Biochemist: What are we starting from? The target is a leucine-rich repeat protein from Leptospira interrogans: MKDYSVILSSLSIMKIQYTALNRNRSMFFGFRRHVRIFLTIVFGLFSVQLQANDGYETFTNLKEALEHASSFSSSNVRILDLSRQKFAVFPKEIWELKKLVILNVNTNQLDALPEKIGRLKGLQMLDLSHNRLTTLPSEIGQLHNLTELYLQYNRIKTLPEEIARLQNLRKLTLYENPIPPQELDKIRKLLPNCEIRF

The binder is this nanobody: QVQLQESGGGLVQAGGSLRLSCAASGSTDSIDLMGWYRQAPGKEREFVATIIDEDHIHYADSVKGRFTISRDNAKNTVYLQMNSLKPEDTAVYYCAVAIRGPFGFPREPSYWGQGTQVTVSS

Computed backbone of the complex, before any changes:
Amino acid sequence: MKDYSVILSSLSIMKIQYTALNRNRSMFFGFRRHVRIFLTIVFGLFSVQLQANDGYETFTNLKEALEHASSFSSSNVRILDLSRQKFAVFPKEIWELKKLVILNVNTNQLDALPEKIGRLKGLQMLDLSHNRLTTLPSEIGQLHNLTELYLQYNRIKTLPEEIARLQNLRKLTLYENPIPPQELDKIRKLLPNCEIRF
Amino acid sequence: QVQLQESGGGLVQAGGSLRLSCAASGSTDSIDLMGWYRQAPGKEREFVATIIDEDHIHYADSVKGRFTISRDNAKNTVYLQMNSLKPEDTAVYYCAVAIRGPFGFPREPSYWGQGTQVTVSS
């Protein structure tokens, strides 16, 4: 990667940190790791003190993520991409990664999201698209920091009323699910300020 | 940048078949989902079929059992085999691709072909 934009819109939260640190010129040192990245990259000059911030590296292998999380030098696994791994069931070790901010498990064969999802309270972006989910557990409502939830291309017919507790949710994708019209109306009422894509 | 070239449209009698092709060129390494959408006169564009891999294929209810989507990754080409065509299938068919987004998230289709006309006469 050499992708500063890191960083991107999904890292708009890091934008504040980036702009605050960017009083000197910088550019593209967004972003990983971003955080420090950003301190820094741009500051190619300072890159020597930097490595990718461990907490902002995207992990694509669960075992490596778990080893990193248990390291004395770093305890932050914040971004985990387990897409296209042919999972039929969530690996139970995911629930040990309590600092996750972004969890991607799209394009697997998952038929359920366990109630333990409610333990990952730092989640801001959750991608469950292209799976075989029929609903979500009520514990989804415990993810108070969630801003984006991707559920397209599943088998969802209903969502729990607790979805209304996601007060920070700004984007919900539901297209290509067999949701009856009455349930769509209910979901709109539960999330009146959310951009919902049916 | 991804460019899409569609082919295979035309005029066919009801009950007939057509095979659409769409080849992607340019920056194709990040292509994730490929698919077909269609738009009949006076209607909104609607989903027809998408494919990521052999385990992730989706069809609109109106075409299930009649249309088959497939993909040749070596050629970055998606196909739509359309059998048992009905006049209701008359539309401009668009190829679309989505690229992998940040953190591996799939994006909605962001590159579109110019469309190919399919006309089914009764």
């Amino acid at each position: 990667m050499k992708d500063y934009s890191v960083i991107l819109s999904s890292l708009s939260i890091m934008k504040i940190q980036y702009t605050a640190l960017n009083r000197n010129r910088s550019m593209f040192f967004g972003f990983r790791r971003h955080v420090r990245i950003f301190l820094t990259i741009v500051f190619g000059l300072f890159s020597v003190q930097l490595q990718a911030n461990d907490g902002y590296e995207t992990f694509t292998n669960l075992k490596e993520a778990l080893e990193h999380a248990s390291s004395f030098s770093s305890s932050n696994v914040r971004i985990l991409d387990l897409s296209r791994q042919k999972f039929a069931v969530f690996p139970k070790e995911i629930w040990e990664l309590k600092k996750l901010v972004i969890l991607n498990v799209n394009t697997n064969q998952l038929d359920a999201l366990p109630e333990k999802i409610g333990r990952l309270k730092g989640l801001q972006m959750l991608d469950l698209s292209h799976n075989r989910l029929t609903t979500l557990p009520s514990e989804i409502g415990q993810l108070h920091n969630l801003t984006e939830l991707y559920l397209q291309y599943n088998r969802i017919k209903t969502l729990p009323e607790e979805i209304a507790r996601l007060q920070n949710l700004r984007k919900l994708t539901l297209y290509e699910n067999p949701i009856p019209p009455q349930e769509l109306d209910k979901i709109r009422k539960l999330l009146p300020n959310c951009e919902i894509r049916f | 940048q991804v460019q899409l070239q569609e082919s295979g449209g035309g005029l066919v009698q009801a009950g007939g078949s057509l095979r659409l092709s769409c080849a992607a060129s340019g920056s194709t390494d990040s292509i994730d989902l490929m698919g077909w959408y269609r738009q009949a006169p006076g209607k909104e564009r609607e989903f027809v079929a998408t494919i990521i891999d052999e385990d992730h294929i989706h069809y609109a209810d109106s075409v299930k059992g009649r249309f088959t989507i497939s993909r040749d990754n070596a050629k970055n080409t998606v196909y739509l085999q359309m059998n048992s065509l009905k006049p209701e299938d008359t539309a401009v068919y668009y190829c679309a691709v989505a690229i992998r987004g940040p953190f591996g998230f799939p994006r909605e289709p962001s590159y579109w072909g110019q469309g190919t006309q399919v006309t089914v006469s009764s």

Structural biologist: All structures and binding effects here are computed, not measured, and numbering is sequential along each chain. The binder's CDR3 lies across the target's strands, with F103 and F105 against largely hydrophobic side chains. CDR2 and framework F47 meet the neighboring loops, and acidic binder residues pair with target R84, K86 and R197.

Biochemist: Take D to W at position 32, P to A at 102 and F to T at 103. D32 pairs with target R84, P102 has no consistent contact, and F103 touches target L11, I79, I102 and N104.

Structural biologist: Predicted affinity is much lower, and no reliable pose emerges. Losing either the salt bridge or the aromatic packing could be responsible.

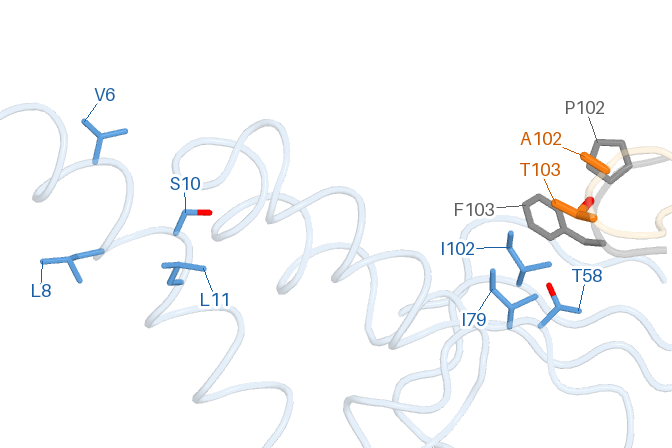
F103T and P102A near target L11, I79 and I102, with old side chains gray, new ones orange and target residues blue. Only one of the repeated predictions is pictured each time, with dashes for its possible hydrogen bonds; the text goes by what most predictions agree on, which may be fewer bonds.

Biochemist: What about D to L at 55, G to P at 104 and E to S at 108? The acids pair with target K86 and R197, and G104's backbone hydrogen-bonds to target N104 and N106.

Structural biologist: This mutant is predicted to bind far more weakly, with its placement uncertain. Both charges go, and proline constrains the backbone and lacks an amide hydrogen, so there are several suspects.

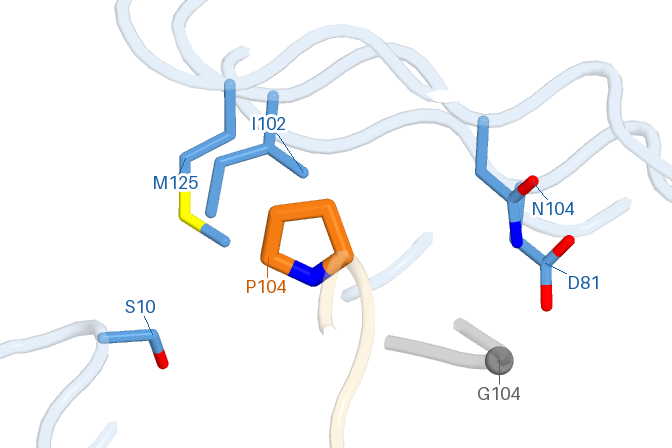
G104P overlaid on the starting pose, near target D81 and N104.

Biochemist: And A to G at 98, which has no regular target contact, with G to S at the hydrogen-bonding position 104?

Structural biologist: The predicted effect is negative. Without a dependable pose, I can only suggest that either mutation might disturb CDR3's shape.

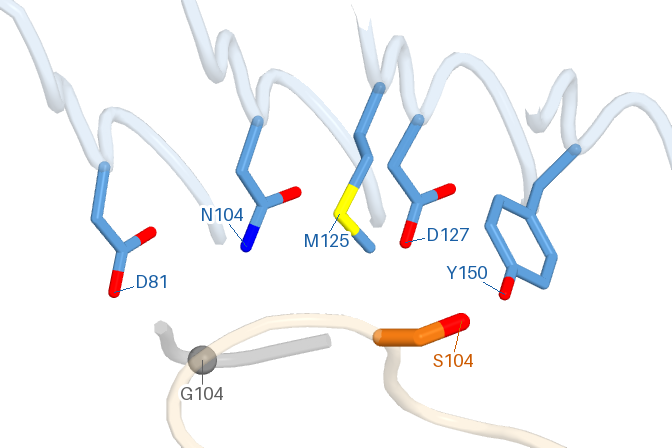
G104S overlaid on the starting pose, near target N104 and D127.

Biochemist: Suppose we change H to Y at 58, where the histidine rests against target Y153.

Structural biologist: That is expected to reduce affinity. The pose becomes uncertain; perhaps the larger ring fits poorly there.

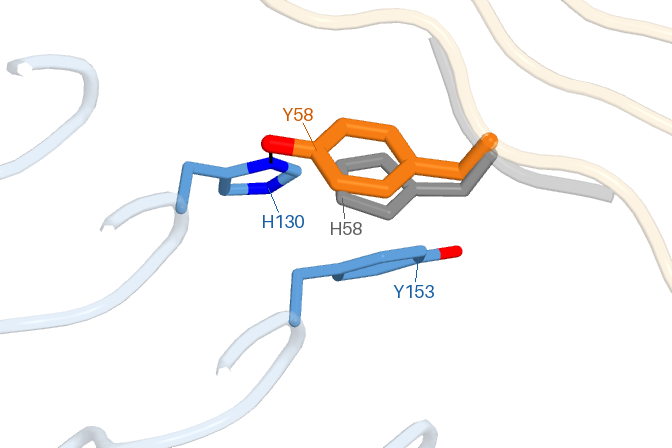
H58Y beside target H130 and Y153.

Biochemist: How does P to M at 106 fare? The proline lies against target N106.

Structural biologist: It is predicted to bind much more tightly, and becomes the incumbent, our best design so far. M106 touches target H130, and its backbone hydrogen-bonds to target D127. Methionine supplies the amide hydrogen proline lacks and a longer, flexible side chain, which probably explains the gain. Binder D55 loses its salt bridge to target K86.

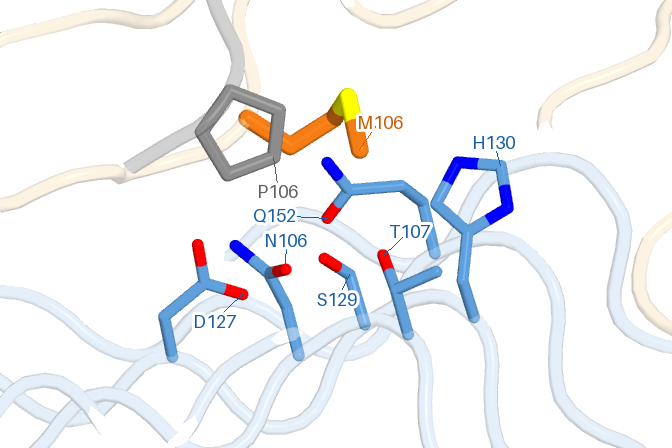
P106M near target D127 and H130.

Biochemist: On that background, consider T to S at 50, H to R at 58 and F to L at 105. T50 grazes target Y153, H58 leans on it, and F105 covers target I102, N104, M125, L126, D127 and Y150.

Structural biologist: Together they are predicted to diminish binding. S50 loses contact, and of that broad patch L105 keeps only D127. R58 adds a hydrogen bond to target Y153's backbone, and binder E54 and D55 pair with target K86. I suspect the lost phenylalanine outweighs those additions, though it isn't isolated.

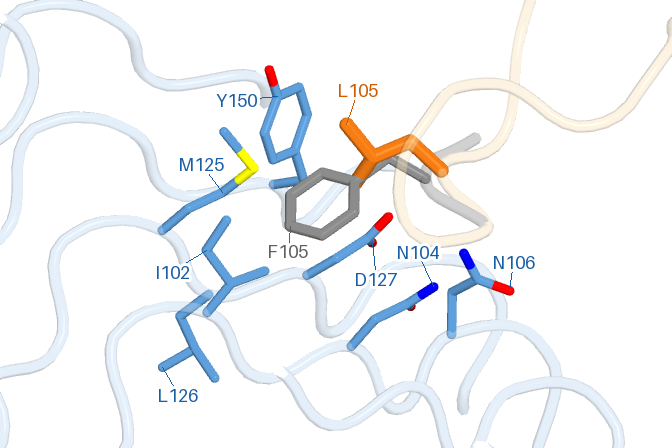
F105L among target M125, D127 and Y150.

Biochemist: What of F to L at 103? Its ring contacts target L8, L11, I79 and I102.

Structural biologist: Predicted affinity is lower. L103 keeps the backbone bond to target N104 and touches target T58 and I102, but loses L8, L11 and I79. Leucine seems too small to cover this hydrophobic patch.

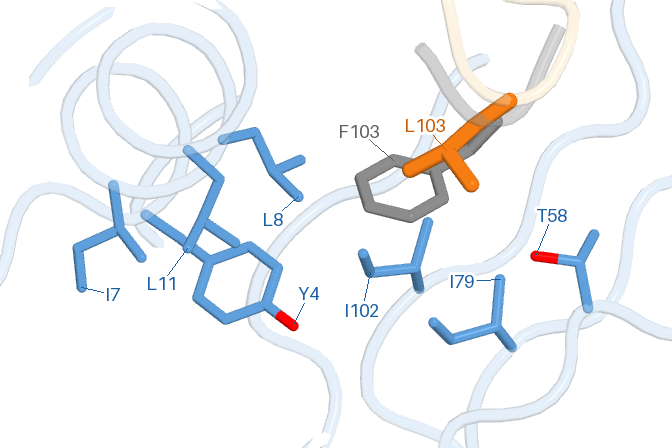
F103L near target T58, I79 and I102.

Biochemist: Then H to L at 56? The histidine nestles against target T107, N108 and H130, hydrogen-bonding to the backbones of the latter two.

Structural biologist: The predicted effect is strongly negative, despite new contacts elsewhere. L56 touches only target T107. Its side chain cannot hydrogen-bond, so these loops likely need histidine's polar ring.

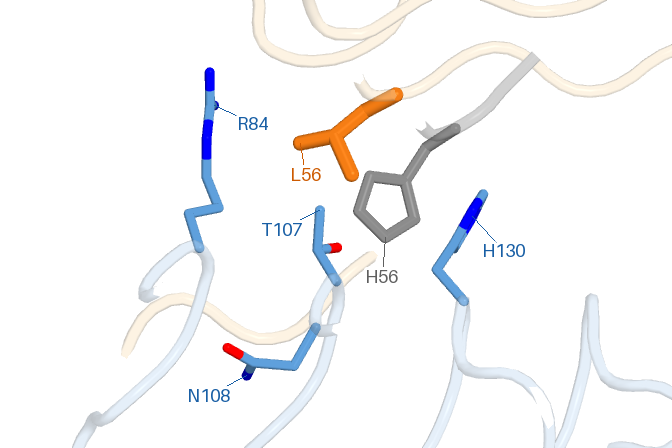
H56L beside target T107, N108 and H130.

Biochemist: Consider D to N at 32 with I to T at 52. D32 pairs with target R84, and I52 sits on target T107 and H130.

Structural biologist: Expect sharply reduced affinity, with no trustworthy pose. Asparagine keeps the shape but drops the charge, while threonine offers less hydrophobic surface. Either could matter.

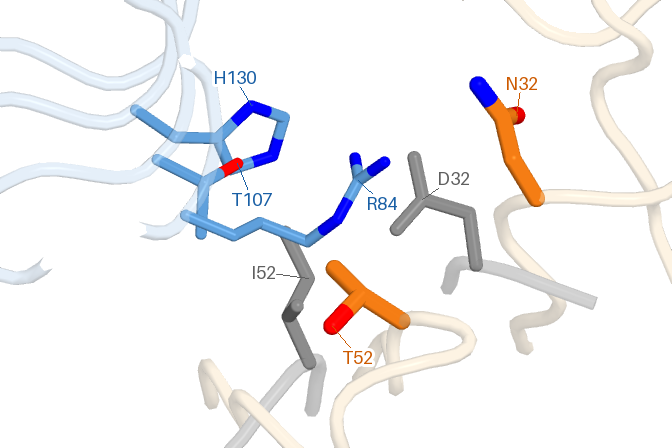
I52T and D32N near target R84, T107 and H130.

Biochemist: What if those positions take D to F at 32 and I to M at 52, alongside D to W at 55, which hydrogen-bonds to target Q109?

Structural biologist: Binding is predicted to be far weaker, and the pose is unresolved. Every mutant lacking an acid at 32 has fared poorly, but each carries other mutations too.

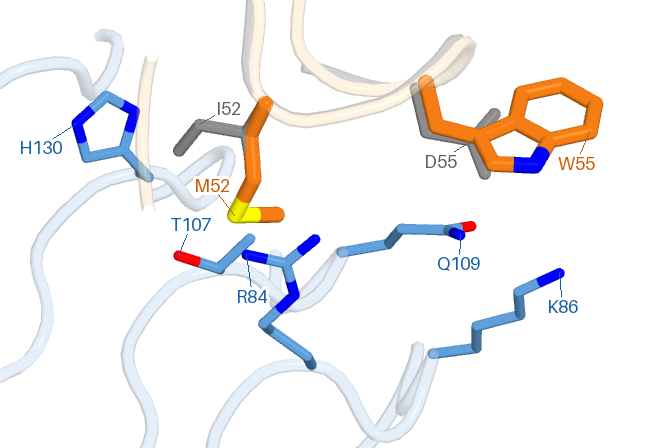
I52M and D55W overlaid on the incumbent's pose, near target T107, Q109 and H130.

Biochemist: And G to S at 104 by itself, where the backbone bonds to target N104 and N106?

Structural biologist: That alone is predicted to diminish binding greatly, leaving no convincing pose. The position probably needs glycine's backbone freedom or has no room for a side chain.

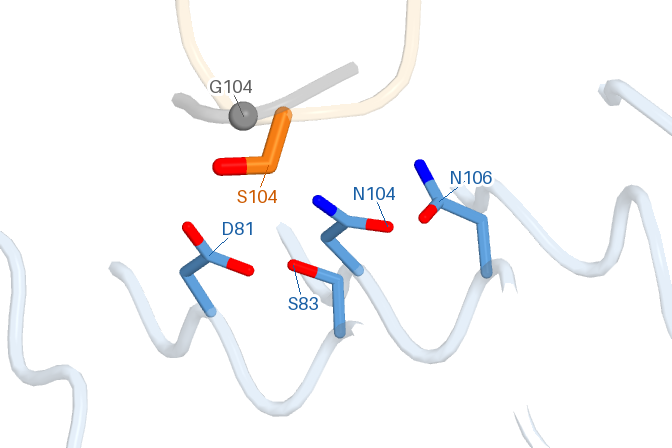
G104S overlaid on the incumbent's pose, near target N104 and N106.

Biochemist: How about D to E at 32, the partner of target R84, plus H to A at 58, against target Y153?

Structural biologist: Predicted affinity is higher, making this the incumbent. E32 keeps the salt bridge and adds a backbone hydrogen bond to R84, while A58 still touches Y153. A small residue may suit 58, given the tyrosine and arginine mutants, but neither mutation can claim sole credit.

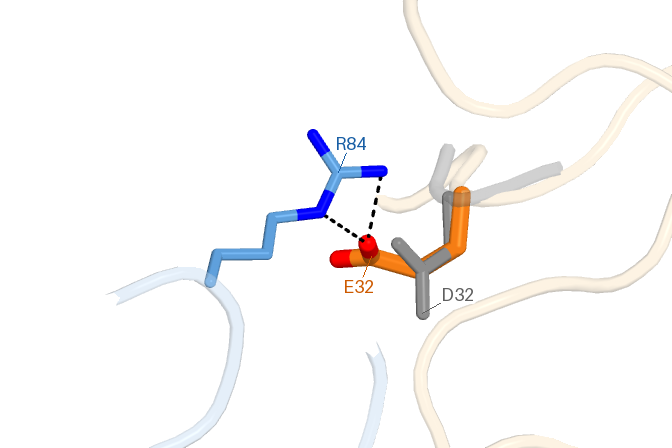
D32E beside target R84.

Biochemist: Now I to Y at 52, where isoleucine contacts target T107 and H130?

Structural biologist: It is expected to reduce affinity. Y52 trades H130 for target R84. Binder G104 gains a backbone bond to R84, but E32 loses its own, and H56 slips off target N108. The ring may compete with the glutamate around R84.

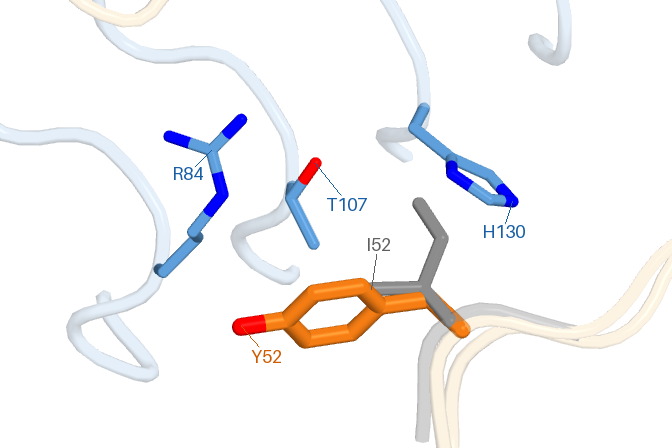
I52Y near target R84, T107 and H130.

Biochemist: What happens with I to L at 99, which makes no lasting target contact?

Structural biologist: Predicted affinity is essentially unchanged, so the incumbent stays. Leucine makes no lasting contact either.

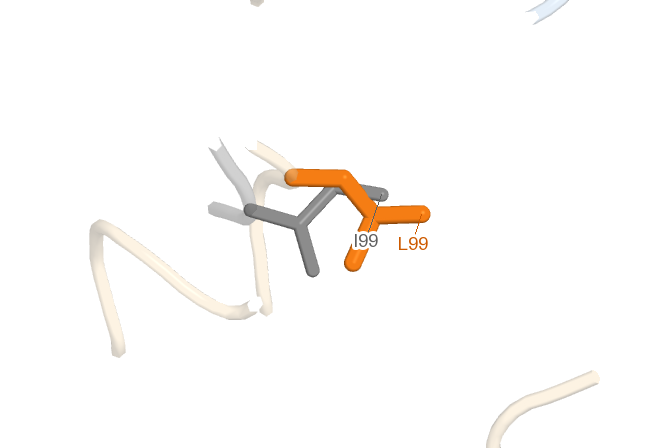
I99L, with no target residue close enough to draw.

Biochemist: Suppose we combine E to D at 32, I to Y at 52 and I to L at 99. E32 holds target R84, I52 touches target T107 and H130, and I99 is uninvolved.

Structural biologist: The combination is predicted to boost binding, and all three carry forward. D32 keeps the salt bridge, and Y52 lies against target R84 and T107. Binder R100 and G104 also gain contact with R84, though H56 loses its bond to target H130's backbone. Since tyrosine alone was unfavorable and L99 neutral, the shorter acid may make room for the ring; the contacts don't settle it.

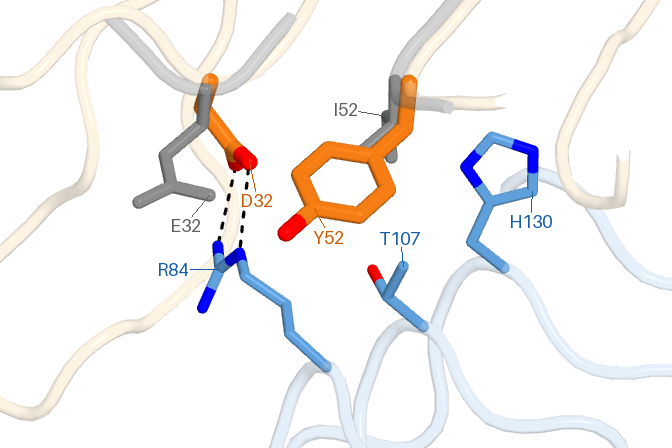
I52Y and E32D near target R84 and T107.

Biochemist: And F to E at 105 with M to L at 106? F105 spans target I102, N104, M125, D127 and Y150; M106 bonds to D127 and touches target H130, Q152 and Y153.

Structural biologist: Predicted affinity is far lower, with no credible pose. A carboxylate on a largely hydrophobic patch beside acidic D127 is the likelier cause, although leucine may contribute.

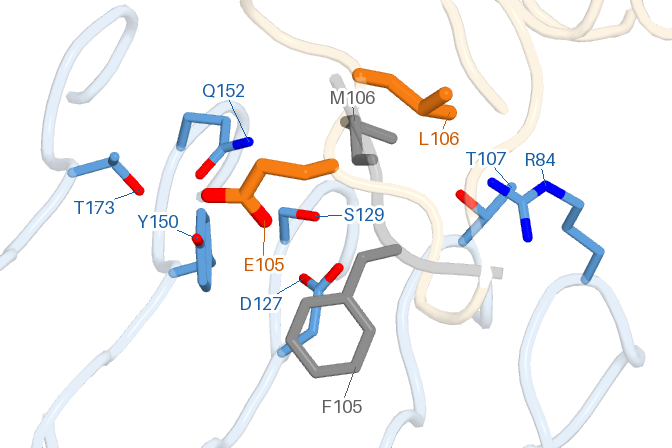
F105E and M106L overlaid on the incumbent's pose, near target D127, Y150 and Q152.

Biochemist: Which design is best overall?

Structural biologist: The one carrying Y52, A58, L99 and M106, with D32 restored. Its modelled interface is confident, and it is predicted to bind much more tightly than the start: QVQLQESGGGLVQAGGSLRLSCAASGSTDSIDLMGWYRQAPGKEREFVATIYDEDHIAYADSVKGRFTISRDNAKNTVYLQMNSLKPEDTAVYYCAVALRGPFGFMREPSYWGQGTQVTVSS

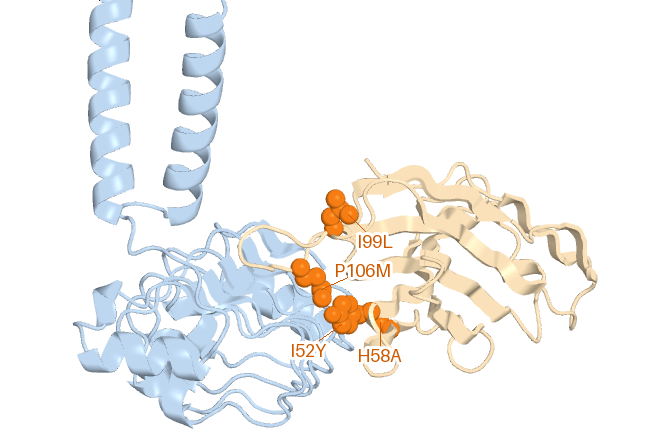
The final complex, target pale blue and binder pale orange, with side chains that differ from the start as orange spheres.

Biochemist: So what does this target want from a binder?

Structural biologist: The predictions favor a CDR3 with phenylalanines at 103 and 105 covering the strands, glycine at 104 between them, and methionine at 106, its backbone free to bond with target D127. They favor histidine at 56 for the polar loops, an acid at 32 for target R84, and probably a small residue at 58 beside target Y153. Tyrosine at 52 is favored only in the design with D32 and L99. Framework F47 and the salt bridge from E108 to target R197 persist, though neither is probed alone. The predictions argue against shrinking the phenylalanines, putting charge at 105, adding a side chain at 104, making 56 nonpolar, enlarging 58 or neutralizing 32, with the evidence at 32 and 105 coming only from combined mutations.